The target was the DUF371 domain-containing protein from Candidatus Bathyarchaeota archaeon.

Target sequence: MTSRVLRSPSSIRAWTILSLSLAKSTNLGHSSSLSNVAEHIRLLWLTMHVSMNFKFYARGHPSISSIHPTTLELTRDTGLSKNGDCIIAVGCSVGLIDLPEPVKNALSSGACRARLTLKIDVHQFAVEGRGAQGLTLSHPTDIVIRKSGFISDRTLMVHADRAAADIPRSFVELLQDPRRKVLVELVAEI

Starting minibinder: PPRDADDDDADATGNSPYARERRARAERAARLPRGRGAEWELTTPNGTYTFKYRDGRYVLVRVR

Structure prediction before any mutation:
């Protein structure tokens, strides 16, 4: 189907929720400015797909093994034990609860494609998956990406194409240096 | 042996050793600064809207 067909009921609902969330989450200090942003976004809904890019930072850790076959995890915690074989980044500046409301609404809409990319200098690793209805996006510290469809309070994405074990070992070596700043980018598209 | 994260998350009682470890990690991480450097962009055909994390909220800082 072309991008010129009428939007599905799921897209209409996602757009409505997104518009309300943007109006609520924007704080420009002047109410007419907030209203203008929400109005422009509402008027654009009829002609486009919506893409959001969310960025935050994390760190490496020398104990990162990155060997779990079906999940990967990022966490705000700075410590890591041998039991953390899915953890690929620590010291995140945000948890799921800190995602912008419009990004949360997109991911939980049932029609969202998502990609998470870790960048260290010129090197990067990306994982692609889906949002899902029922995602709570409420966990204060942990962010989990799953090859399965399993949903918990820690779940960011489901049906992912890669997990911790799929990260190239040369990239894992970069993740094992705790002085490296890891830029994390999440793209959500509806 | 590696834990199955799906099974660990399914422990609704919160009494397993994994659930206790997860709670302890959450308590430790709660003391860390939150939101530093976080930002997001909304891309539309008519412009890009940039928001930065400030004082617990995302604030619109640029329209391009």
């Amino acid at each position: 189907m072309t991008s010129r067909v009428l939007r599905s009921p799921s897209s209409i609902r996602a757009w409505t929720i997104l518009s309300l969330s943007l109006a609520k989450s924007t704080n420009l200090g002047h109410s007419s400015s907030l209203s203008n942003v929400a109005e422009h976004i509402r008027l654009l809904w009829l002609t486009m797909h919506v893409s959001m890019n969310f960025k935050f930072y994390a760190r490496g850790h020398p104990s990162i093994s990155s060997i779990h076959p079906t999940t990967l995890e990022l966490t705000r915690d700075t410590g890591l034990s041998k039991n953390g074989d899915c953890i690929i980044a620590v010291g995140c500046s945000v948890g799921l609860i800190d995602l912008p409301e419009p990004v949360k609404n997109a991911l939980s809409s049932g029609a969202c494609r998502a990609r998470l990319t870790l960048k260290i200098d010129v090197h990067q690793f990306a994982v692609e998956g889906r949002g899902a209805q029922g995602l709570t996006l409420s966990h204060p510290t942990d962010i989990v990406i799953r090859k399965s469809g399993f949903i918990s309070d820690r779940t960011l994405m489901v049906h992912a194409d890669r997990a911790a074990a799929d990260i190239p070992r040369s990239f894992v070596e970069l993740l094992q240096d705790p002085r490296r700043k890891v830029l994390v980018e999440l793209v959500a598209e509806i | 042996p590696p834990r199955d994260a799906d099974d660990d998350d399914a422990d609704a009682t919160g009494n397993s050793p994994y659930a206790r470890e997860r709670r302890a990690r959450a308590e430790r991480a709660a003391r860390l600064p939150r939101g530093r450097g976080a930002e997001w962009e909304l891309t539309t055909p008519n412009g890009t809207y940039t928001f930065k994390y400030r004082d617990g909220r995302y604030v619109l800082v640029r329209v391009r």

Every structure and binding outcome here was predicted by computation, and none was measured.

The first step put methionine in place of the binder's Leu42 and lysine in place of Phe51, strand residues that had rested on the target's Leu22 and Thr26, respectively. With both in place, predicted binding was far weaker than for the parent, the best design so far. Met42 added the target's Val50 and Met52, but Lys51 found no steady partner, and a distant binder segment lost contacts with the target's Arg76. A charge may have suited the aromatic site poorly, though neither edit was tested alone.

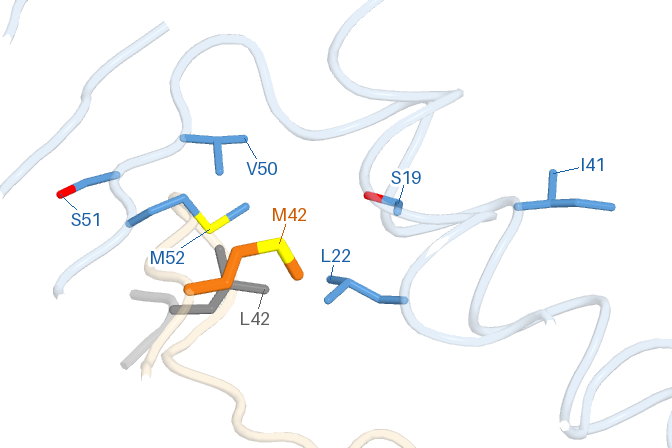
Methionine in place of Leu42 near the target's Leu22, Val50 and Met52, with the old side chain gray, the new one orange and target residues blue. Each close-up shows one of several predicted models, with close polar atoms joined by dashes; the text follows the consensus of the predictions, so the two can differ.

Next came methionine in place of Leu32, a loop residue that lay against the target's Arg76 and hydrogen-bonded to it through the backbone. In this variant, the modelled association was about as strong as in the parent. The side chain shifted to the target's Thr78 while the backbone bond survived, which was probably what mattered.

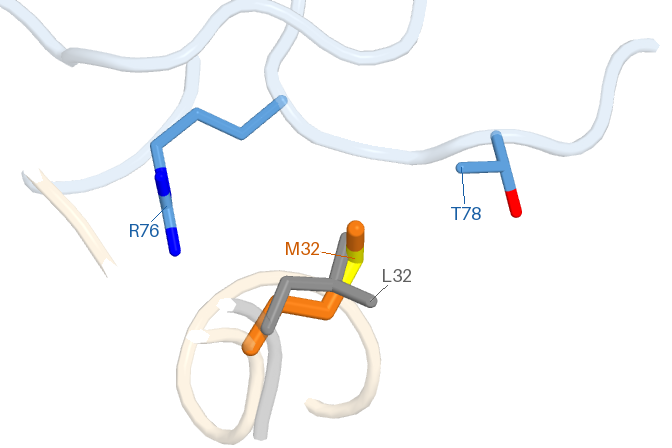
Methionine in place of Leu32, with the target's Arg76 and Thr78.

Glutamine in place of Ala5 altered a loop position touching the target's Thr71. The predicted outcome for engagement was essentially no change. Gln5 kept that contact and reached the target's Cys86, apparently to little benefit.

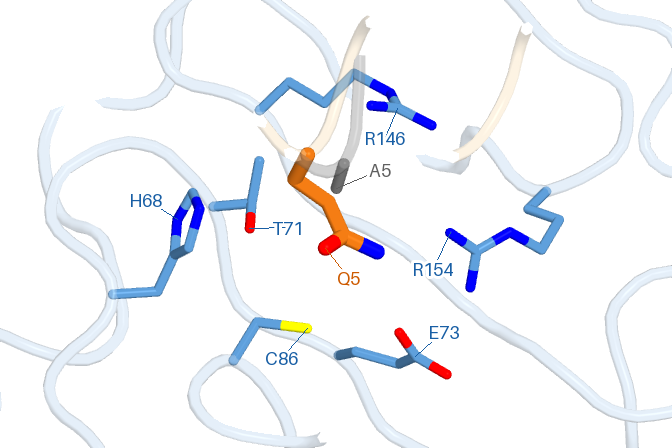
Glutamine in place of Ala5, with the target's Thr71 and Cys86.

The neighbouring Asp6 formed a salt bridge with the target's Arg146, hydrogen-bonded to Ser148 and leaned on Phe150. With glutamate in its place, computed binding was about the same as for the parent. The longer acid gave up the salt bridge but kept the rest, suggesting that this ion pair was dispensable.

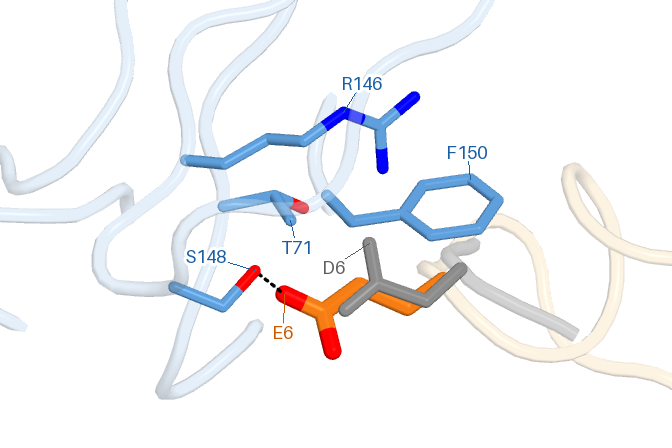
Glutamate in place of Asp6, with the target's Arg146, Ser148 and Phe150.

The following step tried glutamate in place of Ala5, again beside the target's Thr71. The variant was expected to hold about as firmly as the parent. Glu5 still touched Thr71 but approached the like-charged Glu73 of the target, and the binder's Phe51 slipped off Thr26. Neither seemed costly.

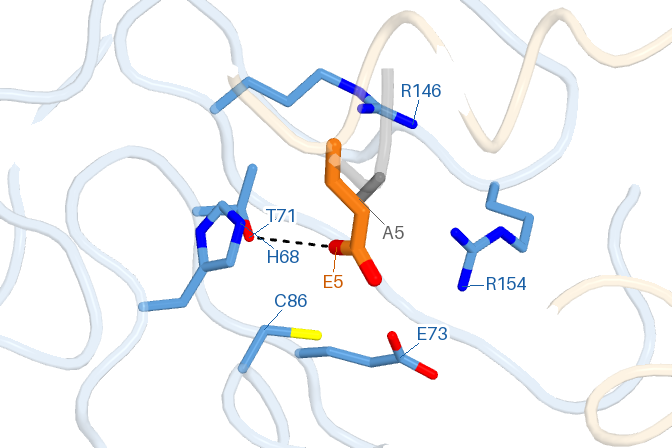
Glutamate in place of Ala5, with the target's Thr71 and Glu73.

Tryptophan in place of Ala26 was then paired with leucine in place of Glu41. The helical alanine had only grazed the target's Thr141, and the glutamate had paired backbone to backbone with its Asn53. Predicted engagement was little changed. Trp26 settled against the target's His139 and hydrogen-bonded to Asp142, while Leu41 preserved the strand pairing, which needs no particular side chain. The added contacts brought no evident return.

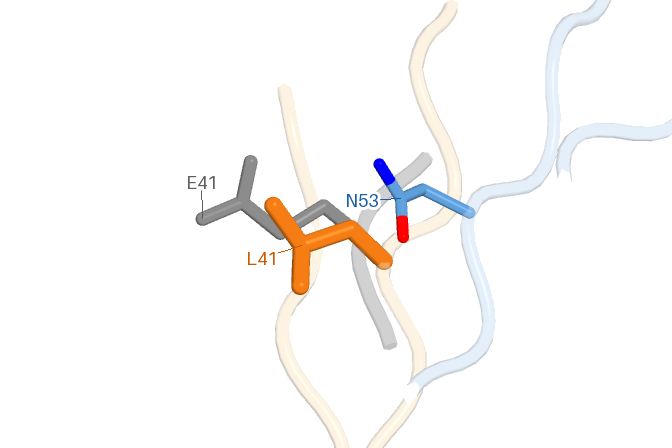
Leucine in place of Glu41, with the target's Asn53.

With aspartate in place of Ala5, the residue on the target's Thr71, modelled binding stayed about level with the parent. Asp5 kept Thr71 and formed salt bridges with the target's Arg146 and Arg154, but also sat near Glu73. Since glutamine and glutamate had been neutral too, the position looked simply tolerant.

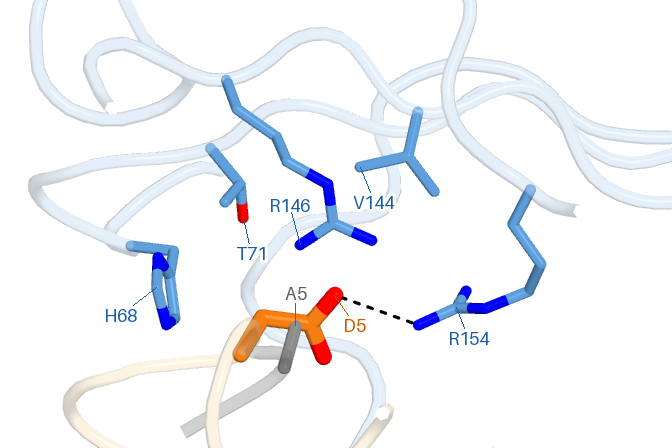
Aspartate in place of Ala5, with the target's Thr71, Arg146 and Arg154.

Another step put tyrosine in place of both Trp40 and Thr43. The tryptophan had covered a hydrophobic patch formed by the target's Leu22, Met52, Phe54, Pro100, Pro102 and Val103, and the threonine's backbone had paired with its Ser51. The variant was predicted to bind about as well as the parent. Tyr40 retained only Phe54 and the prolines, but Tyr43 kept the pairing and spread over Ser51, Met52 and Asn53, while the binder's Leu42 gained the target's Leu18 and Met52. Gains and losses may have cancelled.

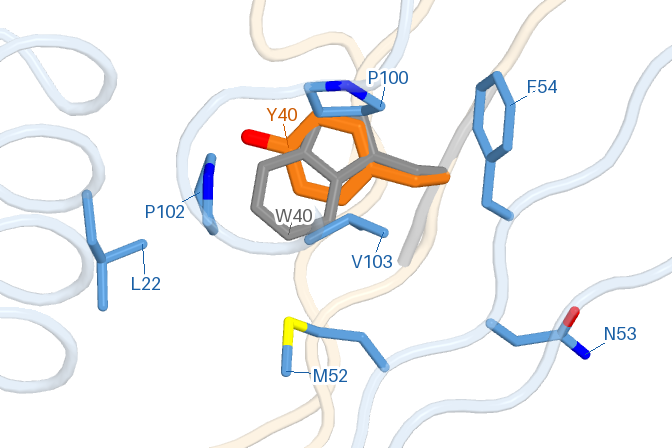
Tyrosine in place of Trp40, with the target's Leu22, Met52, Phe54, Pro100, Pro102 and Val103.

Aspartate in place of Arg25 reversed a charge on the binder's second helix. The arginine had bridged to the target's Glu73 and lain against Asp77, close to the like-charged Arg154. The predicted outcome was an improvement, and this design became the parent. Asp25 itself sat beside Asp77, hardly an attractive pairing, and the binder's Arg28 lost its bridge to that residue. However, the binder's Arg22 now formed salt bridges with the target's Glu73, Asp77 and Asp142. Removing a competing arginine probably let a better-placed one occupy this acidic cluster.

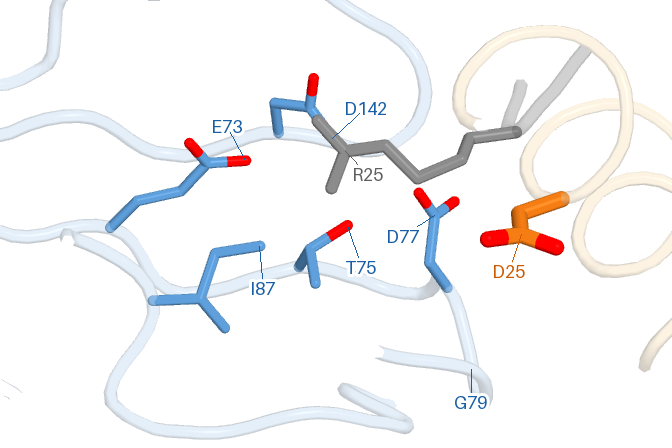
Aspartate in place of Arg25, with the target's Glu73, Asp77 and Asp142.

On that background came leucine in place of Arg3, which by then bridged to the target's Asp85, and isoleucine in place of Arg22, which held the acidic cluster. With these in place, computed binding was weaker than for the parent. Leu3 merely brushed the target's Thr70, Ile22 had no lasting contact, and hydrogen bonds to the target's Ser148 and Ser81 disappeared. Hydrocarbon could not replace the ion pairs, although the cost could not be divided between the edits.

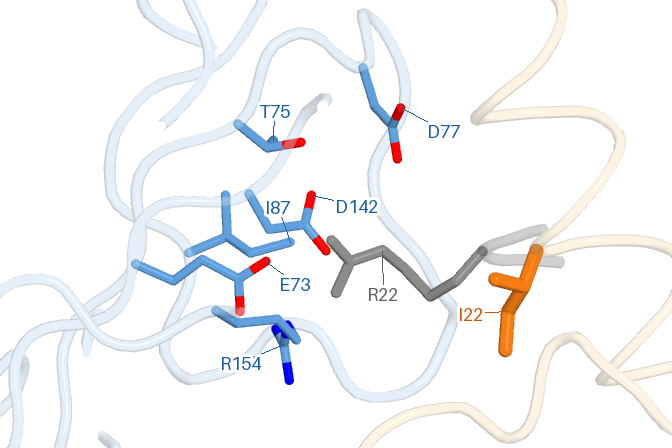
Isoleucine in place of Arg22, with the target's Glu73, Asp77 and Asp142.

Asparagine in place of Arg22 then changed the partner of the target's Glu73, Asp77 and Asp142 on its own. In this variant, the predicted association was weaker than in the parent. Asn22 engaged nothing steadily, and the binder's Asp9 lost its bonds to the target's Ser152 and Arg154. Polarity evidently was not enough: like isoleucine, asparagine lacked arginine's reach and charge.

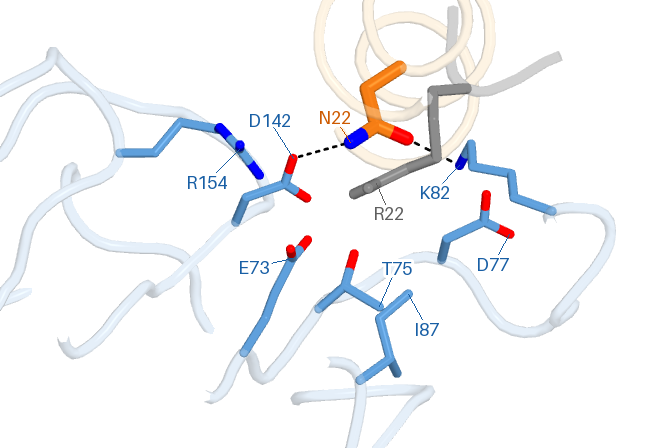
Asparagine in place of Arg22, with the target's Glu73, Asp77 and Asp142.

Leucine in place of Pro33 altered a loop residue whose backbone hydrogen-bonded to the target's Arg76. The outcome for predicted engagement was a large loss. The complex could not be modelled reliably, so there were no new contacts to read. Proline restricts backbone rotation, and it may have held this loop in shape for Arg76.

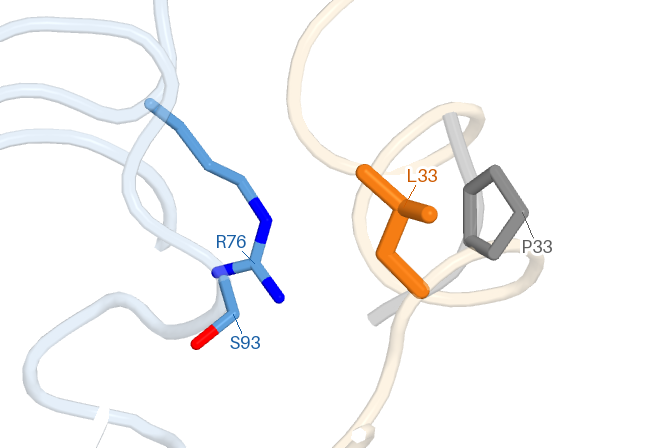
Leucine in place of Pro33, with the target's Arg76 and Ser93.

The next step combined glutamine in place of Asp4, in the N-terminal loop, with leucine in place of Ala12, in the first helix. Neither old residue had a consistent partner on the target. With both in place, modelled binding was stronger than for the parent, and both edits were carried forward. Gln4 remained unengaged, whereas Leu12 packed against the target's Arg154, and the binder's Pro45 moved from the target's Met48 to Thr47. Arginine's aliphatic stem is a plausible surface for leucine, but removing the charge at position 4 could also have contributed.

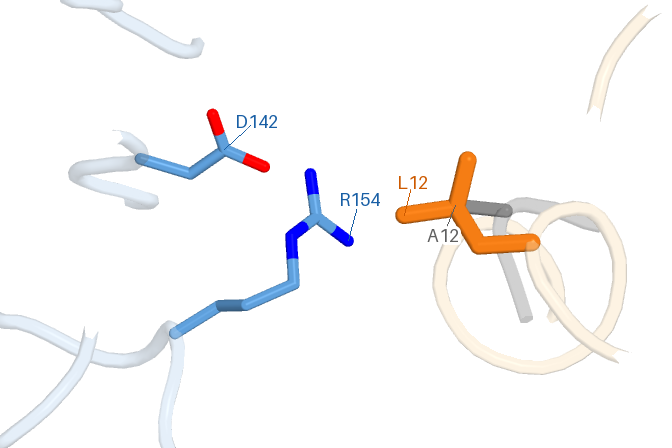
Leucine in place of Ala12, with the target's Asp142 and Arg154.

Alanine in place of Gly35 added a methyl group where the binder's loop paired backbone to backbone with the target's Ser93. The variant was expected to bind about as strongly as the parent. Ala35 kept the pairing, so glycine's flexibility seemed unnecessary. The binder's Arg36 lost its own bond to Ser93, while Glu39 gained contact with the target's Lys55.

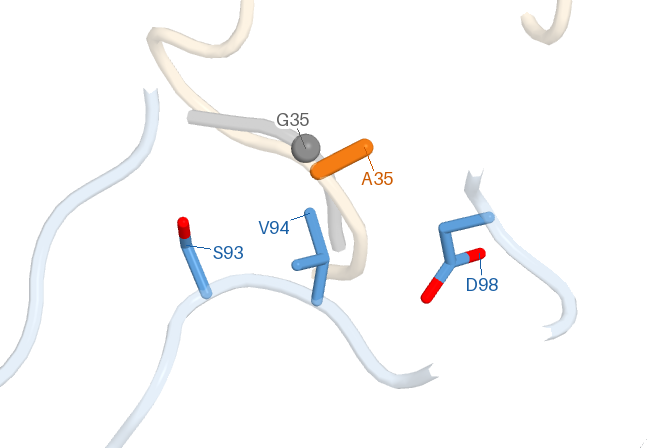
Alanine in place of Gly35, with the target's Ser93, Val94 and Asp98.

Tryptophan in place of Tyr18 came together with isoleucine in place of Pro45. The helical tyrosine had lain on the target's Asn83 and Gly84, and the loop proline on its Thr47 and His49. Predicted engagement suffered a large loss. Trp18 kept only Asn83 and Ile45 only Thr47, while the binder's Glu21 lost the target's Ser81 and Arg22 lost Asp77. The larger ring may have displaced the helix, or the turn may have needed proline; the paired edits left this open.

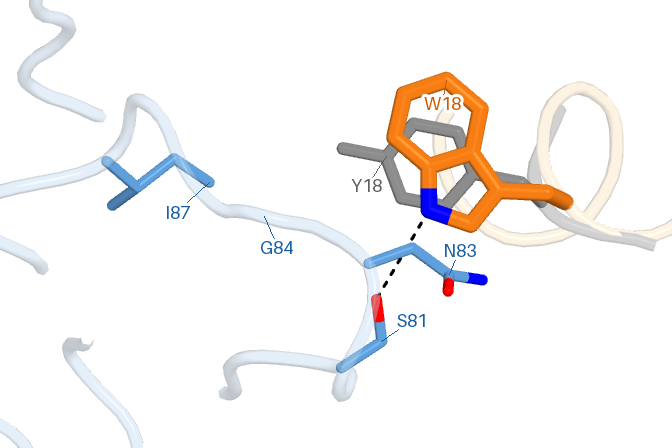
Tryptophan in place of Tyr18, with the target's Ser81, Asn83 and Gly84.

The best design overall carried glutamine in place of Asp4, leucine in place of Ala12 and aspartate in place of Arg25. Its interface was modelled with confidence, and it was predicted to bind far better than the starting design.

Final sequence: PPRQADDDDADLTGNSPYARERRADAERAARLPRGRGAEWELTTPNGTYTFKYRDGRYVLVRVR

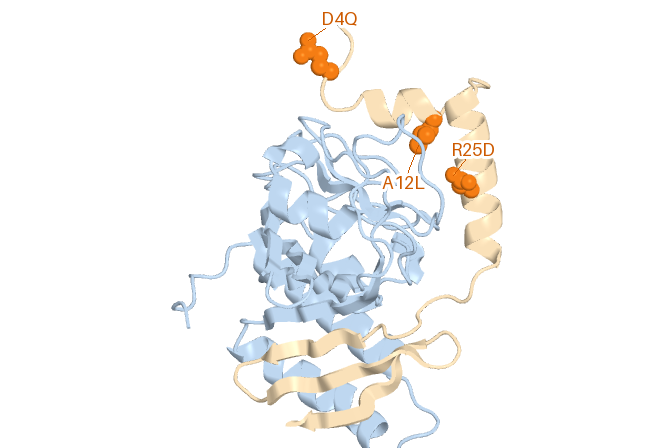
The whole final complex, with the target pale blue, the binder pale orange and side chains that differ from the start as orange spheres.

The predictions favored a binder that paired its strand, through positions 39, 41 and 43, with the target's Lys55, Asn53 and Ser51. Alongside, aromatic residues at 40 and 58 and a hydrophobic one at 42 covered the target's patch around Leu22, Phe54 and Pro100. The target's acidic cluster called for a long, positive side chain at binder position 22, helped by aspartate rather than another arginine at 25. Its Arg146 and Arg154 were met by acids at 6, 8 and 9, with leucine at 12 a likely aid. The binder's loop from 32 to 36 gripped the target's Arg76 and Ser93 mainly through backbone, and fared best with proline at 33.

The predictions argued against neutral replacements for the binder's Arg22, leucine at 33, and the combinations of Met42 with Lys51 and Trp18 with Ile45. Positions 5, 6, 32 and 35 accepted the edits tried, and extra contacts alone were no guarantee of stronger predicted binding.